# Substitutions at a nanobody interface with FliS

The nanobody covers a largely helical surface of the flagellar secretion chaperone FliS from Betaproteobacteria. Leucines and aromatic residues lie there among polar and acidic side chains, and the last helix runs into a loop with exposed backbone groups. All structures and effects on binding described here come from computation rather than experiment.

Target sequence: MNMTAAIKAYSNVAIESKTHSSDPHKLILMLYQGALLSIASAKNQMMRNEIAAKGKSISQAIAIINEGLKASLDMKVGAPLVQNLSDLYDYMCQRLLVANMKNDTAILDEVSTLLIDLRGAWEGIRPIEARPQTNSPQQPAAKMPLVYGRM

Starting nanobody sequence: QVQLVESGGGLVQPGGSLRLSCAASGRTRPDNFILRMAWFRQAPGQGLEAVATINLLTGNTYYADSVKGRFTISRDNSKNTLYLQMNSLRAEDTAVYYCAARVVNSGGSGYWGQGTLVTVSS

Predicted structure:
Amino acid sequence: MNMTAAIKAYSNVAIESKTHSSDPHKLILMLYQGALLSIASAKNQMMRNEIAAKGKSISQAIAIINEGLKASLDMKVGAPLVQNLSDLYDYMCQRLLVANMKNDTAILDEVSTLLIDLRGAWEGIRPIEARPQTNSPQQPAAKMPLVYGRM
Amino acid sequence: QVQLVESGGGLVQPGGSLRLSCAASGRTRPDNFILRMAWFRQAPGQGLEAVATINLLTGNTYYADSVKGRFTISRDNSKNTLYLQMNSLRAEDTAVYYCAARVVNSGGSGYWGQGTLVTVSS
């Protein structure tokens, strides 16, 4: 139908922003990519025991998420969606702080996975298929009502 | 974890209409952010067919060619409810209809409802 919900969540910027970039979702995609690159750098530096560089890379990822992605949300538009996205960004930043404190690359991977999924959703990459590639359960697994009801 | 409950299925004559609902509920952690919701269907003896999907970040919708122009997917954000408005129903639309939700998770399975039966018959 249209892209109103998520784009409105980021459409609190002036008209000049739209004329400077092709559209707001390209800007958002660039922020996701920047955060992902910073996390990848931090992971590499963590594995090489480059403590100062790792801290800088994690701080850069946090700044992109908190000051770029989260700060650009219009908290007055689509309140439940926008609030949920703001909460997700806060979660990511908290996890990055924990990863930095514990030198835990698995937590870096967790945050990268969340960002990759969000970026994919922003890109709108999905045909209508019998099973969406990344999150569609196999029919028997998804259709185990007894297991579902036990949750 | 997210729970999905479908309703609104039933028996309808060809050319009729039905509106399916899918209520999403359950405890939501920040990392259980729903990215997409969809309706799938499975006719007797057939595989699972994606009918319609909606991207919750962009609002974009997609429809299978077999239902395009007849079915409309929508969501009431204030109620966490997904709808499928089915118009001009045909016998070949007879199927169990499932609501599905994909959350942020690179390797995880999505959530599926129990299904609701739609029968289009004279």

Residues are numbered sequentially along each chain, not by an antibody scheme. Each step modifies the baseline, the best design up to that point, and is compared with it.

## CDR1 and the helical face

Step 1 changes P to M at position 30 in CDR1 and Y to R at position 62 in CDR2. The bottom line on this pair is much poorer predicted binding. In the baseline, binder P30 rests against target D87 and Y91, and binder Y62 lies against target R126. The variant cannot be placed reliably, so any explanation is tentative. Methionine may loosen a loop that proline restrains, and arginine would bring a positive charge toward another arginine.

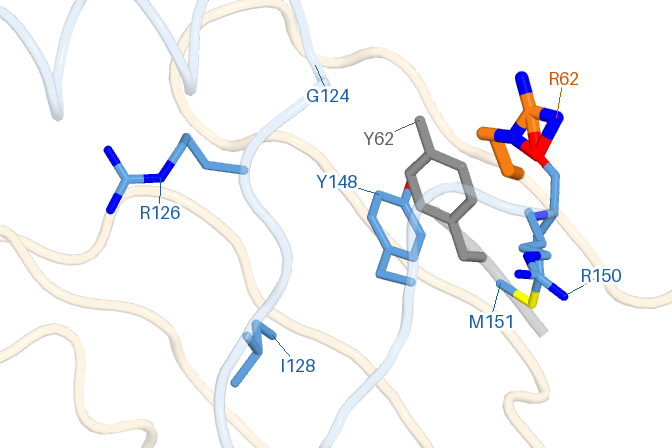
Y to R at position 62 is shown with target G124, R126 and I128, with the old side chain gray, the new one orange and target residues blue. In every panel, a dashed line is a polar contact in that particular model; some don't hold up in repeat predictions, and the text doesn't count them.

Step 2 combines P to F at position 30 with two CDR3 substitutions, N to G at position 105 and G to A at position 110. This variant shows reduced binding to the target in the model. The pose shifts, and binder F30 meets target L88, Y91 and L114. Binder G105 keeps the backbone hydrogen bond to target D117, while binder A110 grazes target I128. New hydrogen bonds form elsewhere, but binder F33 loses target L118 and binder D31 loses target Y91. The added contacts may not repay the disturbed packing.

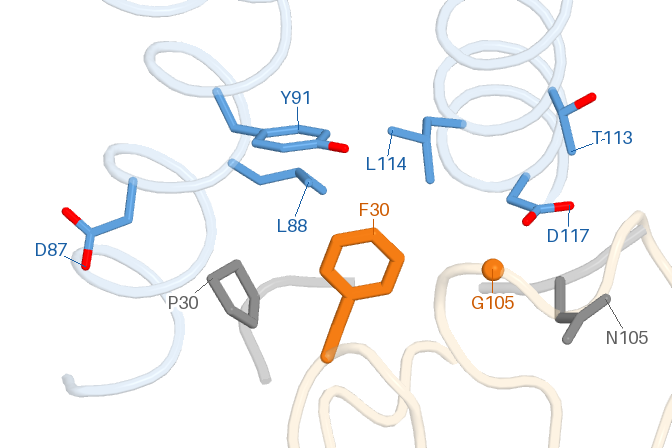
P to F at position 30 and N to G at position 105 are shown with target D87, L88, Y91, L114 and D117.

Step 3 changes F to M at position 33 in CDR1 and Y to F at position 62. The expected effect is that binding gets weaker. Binder F33 ordinarily sits among target L81, N84, L85, L88 and L118, a mostly hydrophobic pocket. No dependable pose emerges for the variant. Flexible methionine may fill the pocket less well than a ring, although the missing hydroxyl at position 62 could also contribute.

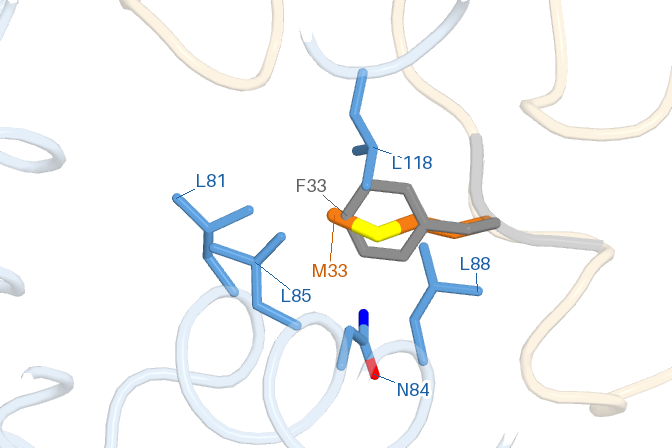
F to M at position 33 is shown with target L81, N84, L85, L88 and L118.

Step 4 pairs F to N at position 33 with V to S at position 103 in CDR3. The net result is much poorer predicted binding, and the variant's placement is uncertain. Binder V103 only brushes target D117 in the baseline, so suspicion falls on putting a small polar amide among the target's leucines. Serine could nevertheless alter the shape of CDR3.

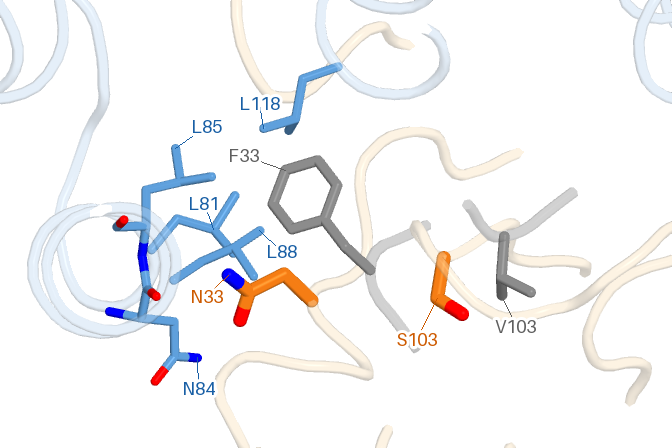
F to N at position 33 and V to S at position 103 are shown with target L81, N84, L85, L88 and L118.

## CDR2 at the end of the helix

Step 5 changes T to I at position 53 and N to F at position 55, both in CDR2. The variant shows essentially unchanged predicted binding and is not carried forward. Position 53 loses a marginal contact with target R126. Binder N55 gives up its hydrogen bond to the backbone of target A121, and the new ring meets target M151. As the pose shifts, binder R36 also loses its bond to the backbone of target I125. Nonpolar contact may roughly offset the polar losses.

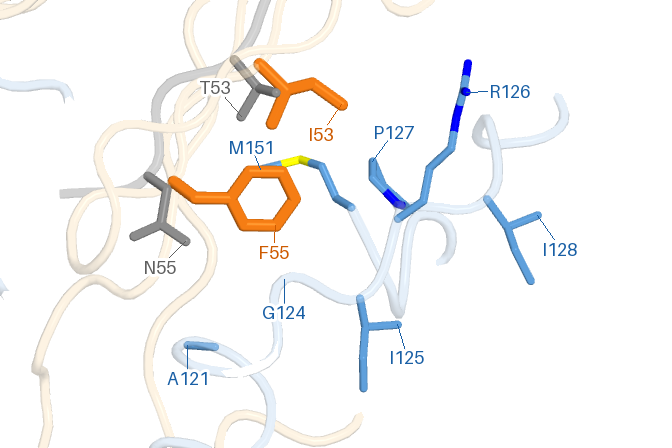
T to I at position 53 and N to F at position 55 are shown with target A121, I125, R126 and M151.

## The leucine pocket and the target loop

Step 6 makes a single substitution, F to I at position 33. The expected effect is that binding gets much weaker. The model settles on no clear pose, but the loss can be assigned to this position. Hydrophobicity alone appears insufficient, as the shorter, branched isoleucine probably cannot span the pocket the way a flat ring does.

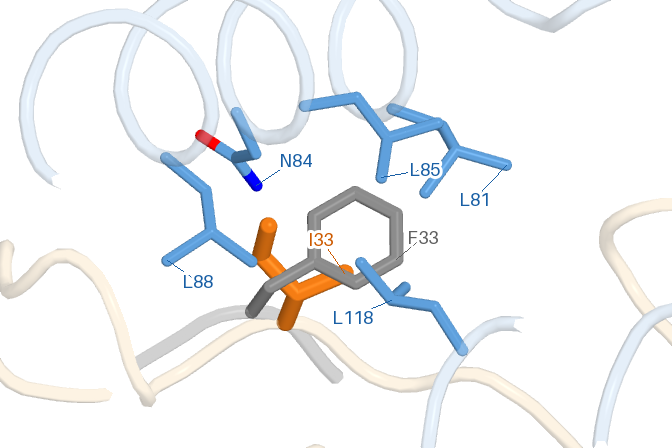
F to I at position 33 is shown with target L81, N84, L85, L88 and L118.

Step 7 changes F to L at position 33 and G to L at position 108 in CDR3. The bottom line is much poorer predicted binding, without a trustworthy structure. Leucine preserves the nonpolar character of binder F33 but not its shape. Binder G108 has no stable target contact, yet replacing a glycine can restrict a loop, so either substitution may be responsible.

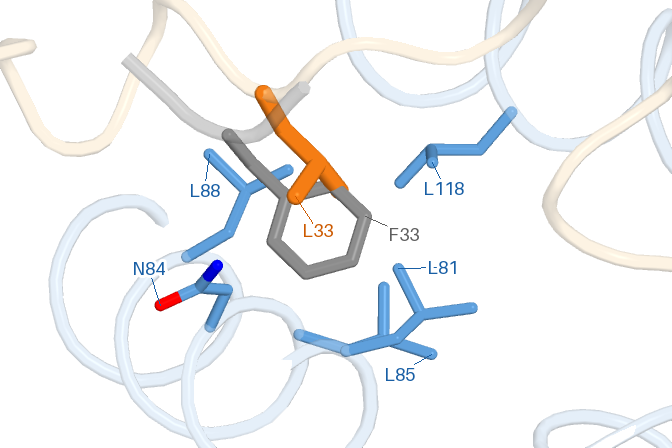
F to L at position 33 is shown with target L81, N84, L85, L88 and L118.

Step 8, made on the starting sequence like those before it, changes R to Y at position 36 in CDR1 and G to A at position 110. The variant shows improved predicted binding and becomes the baseline. Like the arginine, binder Y36 bonds to the backbone of target I125 and touches R126, but it also contacts target A121, P127 and I128. In the shifted pose, binder F40 and R102 reach target I128 too. Tyrosine plausibly gives the loop a broader surface to lie on and removes a positive charge beside target R126. Binder A110 makes no lasting contact, though an indirect contribution remains possible.

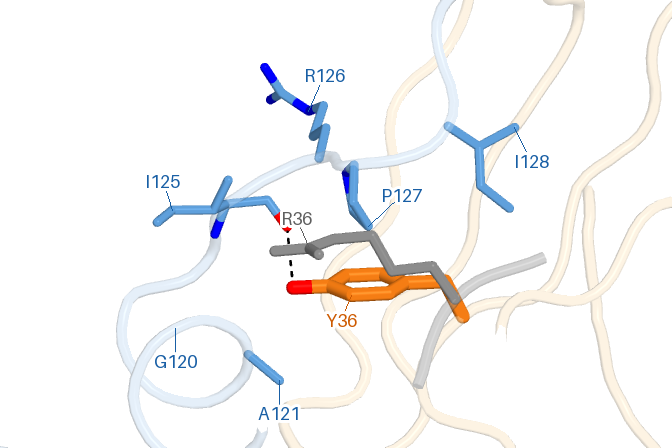
R to Y at position 36 is shown with target A121, I125, R126, P127 and I128.

Step 9 changes F to W at position 33 and, in CDR2, N to T at position 55 and T to A at position 58. The computed effect is that binding gets much weaker, and the bound arrangement is unresolved. Tryptophan may be too large for the leucine pocket. The other substitutions also endanger the bond from binder N55 to target A121 and the contact of binder T58 with target W122, so the ring cannot be singled out.

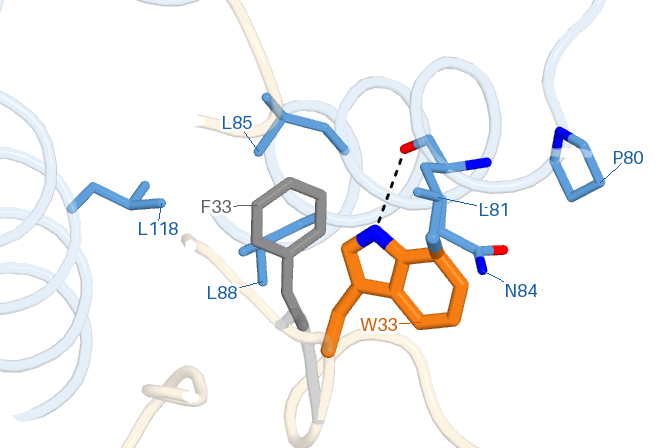
F to W at position 33 is shown with target P80, L81, N84, L85, L88 and L118.

Step 10 changes only S to F at position 109 in CDR3. The net result is improved predicted binding, and F109 joins the baseline. The serine has no persistent partner, whereas the ring lies against target E129 in the loop, presumably along its nonpolar atoms. The pose adjusts so that binder Y62 bonds to the backbone of target G124. Binder Y36 and F40 release target I128, and F40 also leaves target A130. The benefit belongs to this substitution but may arise partly through the rearrangement.

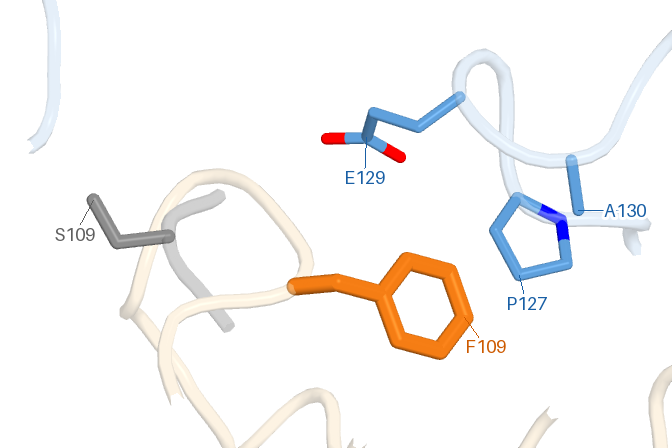
S to F at position 109 is shown with target P127, E129 and A130, with the old binder superimposed on the new pose.

## The target's aromatic residues and the CDR2 edge

Step 11 changes D to I at position 31 in CDR1, T to L at position 58 and A back to G at position 110. The variant shows improved binding in the model, and all three substitutions are retained. Binder I31 keeps the contact with target Y91 while removing a negative charge near target E110. Binder L58 keeps the contact with target W122 and offers it a larger nonpolar surface. Binder position 110 still has no stable partner. With the shift in pose, binder N105 gains a hydrogen bond to target T113, and binder R102 leaves target P127. Reduced repulsion and better hydrophobic packing are both plausible causes.

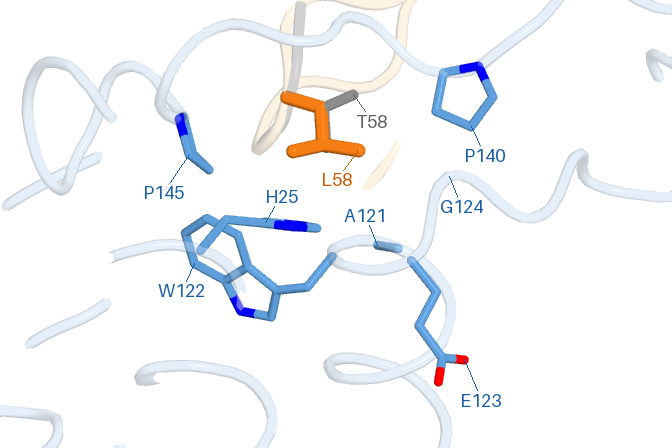
T to L at position 58 is shown with target H25, A121 and W122, with the old binder superimposed on the new pose.

Step 12 changes P to L at position 30 and L to W at position 58. The expected effect is that binding gets much weaker. Binder L30 retains target D87 but loses Y91, while binder W58 touches target H25 as well as W122. The altered pose adds salt bridges from binder R29 and R102 to target D87 and E129, respectively, but breaks the bond from binder N105 to target T113. These contacts do not readily explain so large a loss, which may involve loop flexibility or crowding.

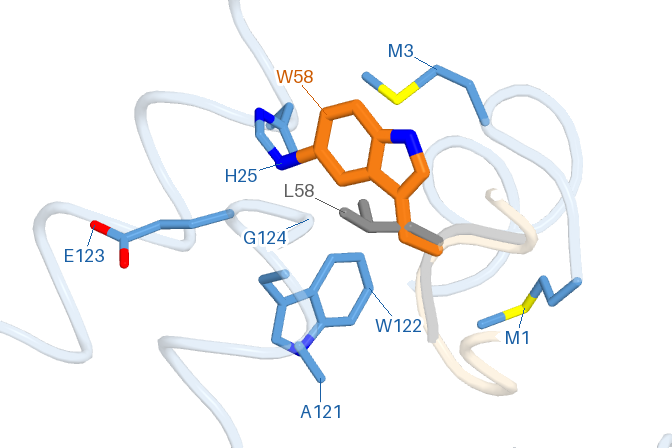
L to W at position 58 is shown with target H25, A121 and W122.

Step 13 changes T to K at position 61 in CDR2. The bottom line is that predicted binding is about the same, and the baseline keeps threonine. Neither side chain engages the target consistently, which probably explains why the added length and charge are tolerated.

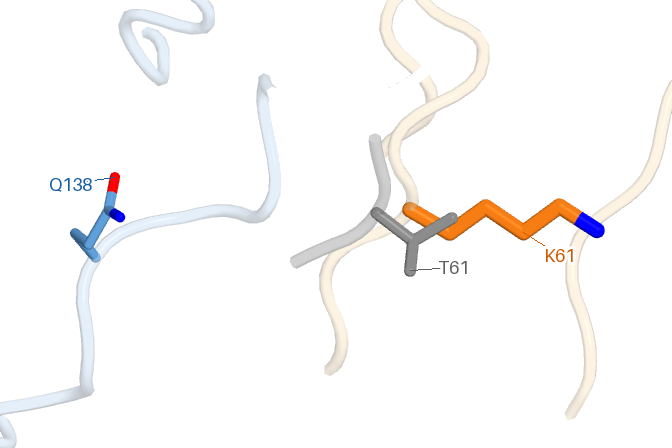
T to K at position 61 is shown with target Q138.

## CDR1 and CDR3 along the helices

Step 14 applies P to F at position 30 and N to G at position 105 to the current baseline. The variant shows reduced predicted binding. Binder F30 contacts target D87 but not Y91. Binder G105 preserves the backbone bond to target D117, which needs no side chain, but loses asparagine's hydrogen bond to target T113 and its packing against T113 and L114. The pose moves, breaking the salt bridge from binder R102 to target D117 and the bond from binder Y36 to target I125. Either substitution could drive this wider disruption.

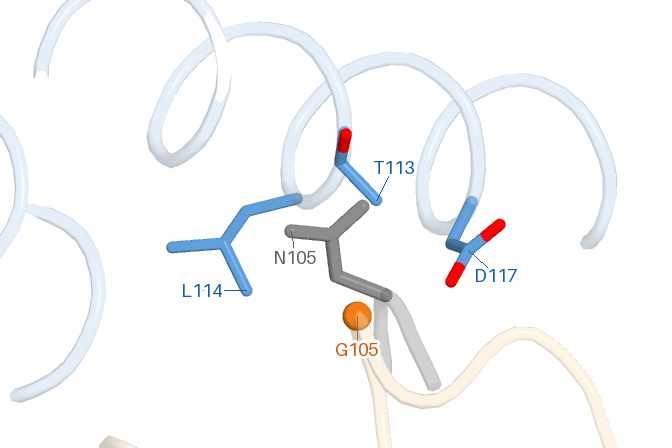
N to G at position 105 is shown with target T113, L114 and D117, with the old binder superimposed on the new pose.

Step 15 combines P to F at position 30, N to S at position 60 in CDR2 and N to G at position 105. The computed effect is that binding gets weaker. Binder F30 now keeps both target D87 and Y91, and position 60 exchanges a faint contact with target G124 for one with target M1. Binder G105 again lacks the contacts with target T113 and L114, and binder F109 leaves target E129 as the pose shifts. Touching the same residues as proline is apparently not enough to rescue this combination.

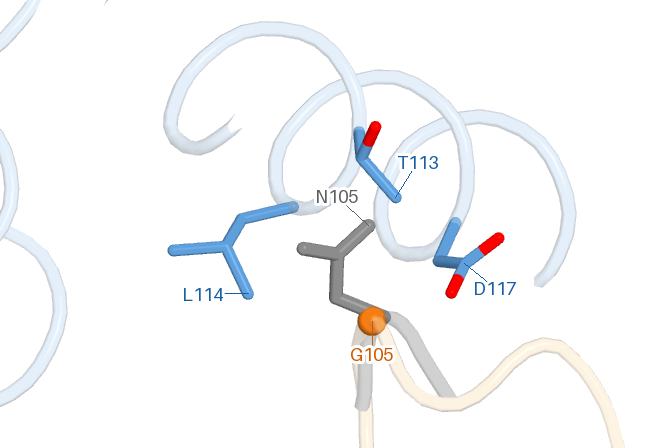
N to G at position 105 is shown beside target T113, L114 and D117, with the old binder overlaid on the new pose.

## The interface as a whole

The highest-ranked design is the one from step 11, with predicted binding far better than that of the start. It differs from the starting nanobody by carrying I31, Y36, L58 and F109.

Final nanobody sequence: QVQLVESGGGLVQPGGSLRLSCAASGRTRPINFILYMAWFRQAPGQGLEAVATINLLLGNTYYADSVKGRFTISRDNSKNTLYLQMNSLRAEDTAVYYCAARVVNSGGFGYWGQGTLVTVSS

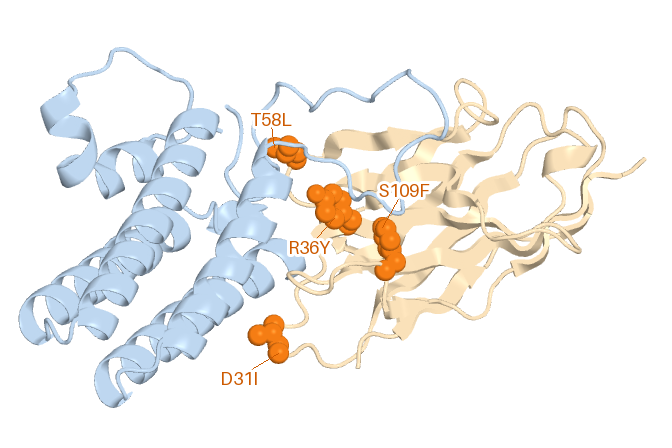
The final complex is shown with the target pale blue, the binder pale orange and side chains that differ from the start as orange spheres.

On the FliS helices, the predictions favor phenylalanine at binder position 33 in the leucine pocket, with hydrophobic support around it. Binder P30 and I31 cover target Y91, binder L57 and L58 cover target W122, and binder L35 and V104 lie along the helix bearing target D117. Polar groups complete this face: binder R102 pairs with target D117, and binder N105 bonds to target T113 and D117.

At the helix end and loop, the predictions favor side chains that bond to the target backbone, as binder N55, Y36 and Y62 do, together with an aromatic ring at position 109 against target E129 and A130. They disfavor isoleucine at position 33 most clearly. Every variant replacing binder P30, F33, Y62 or N105 ranks lower, although most of that evidence comes from combined substitutions. Like charges near target E110 and R126 also appear best avoided, as do bulky residues that add contacts at the expense of existing ones.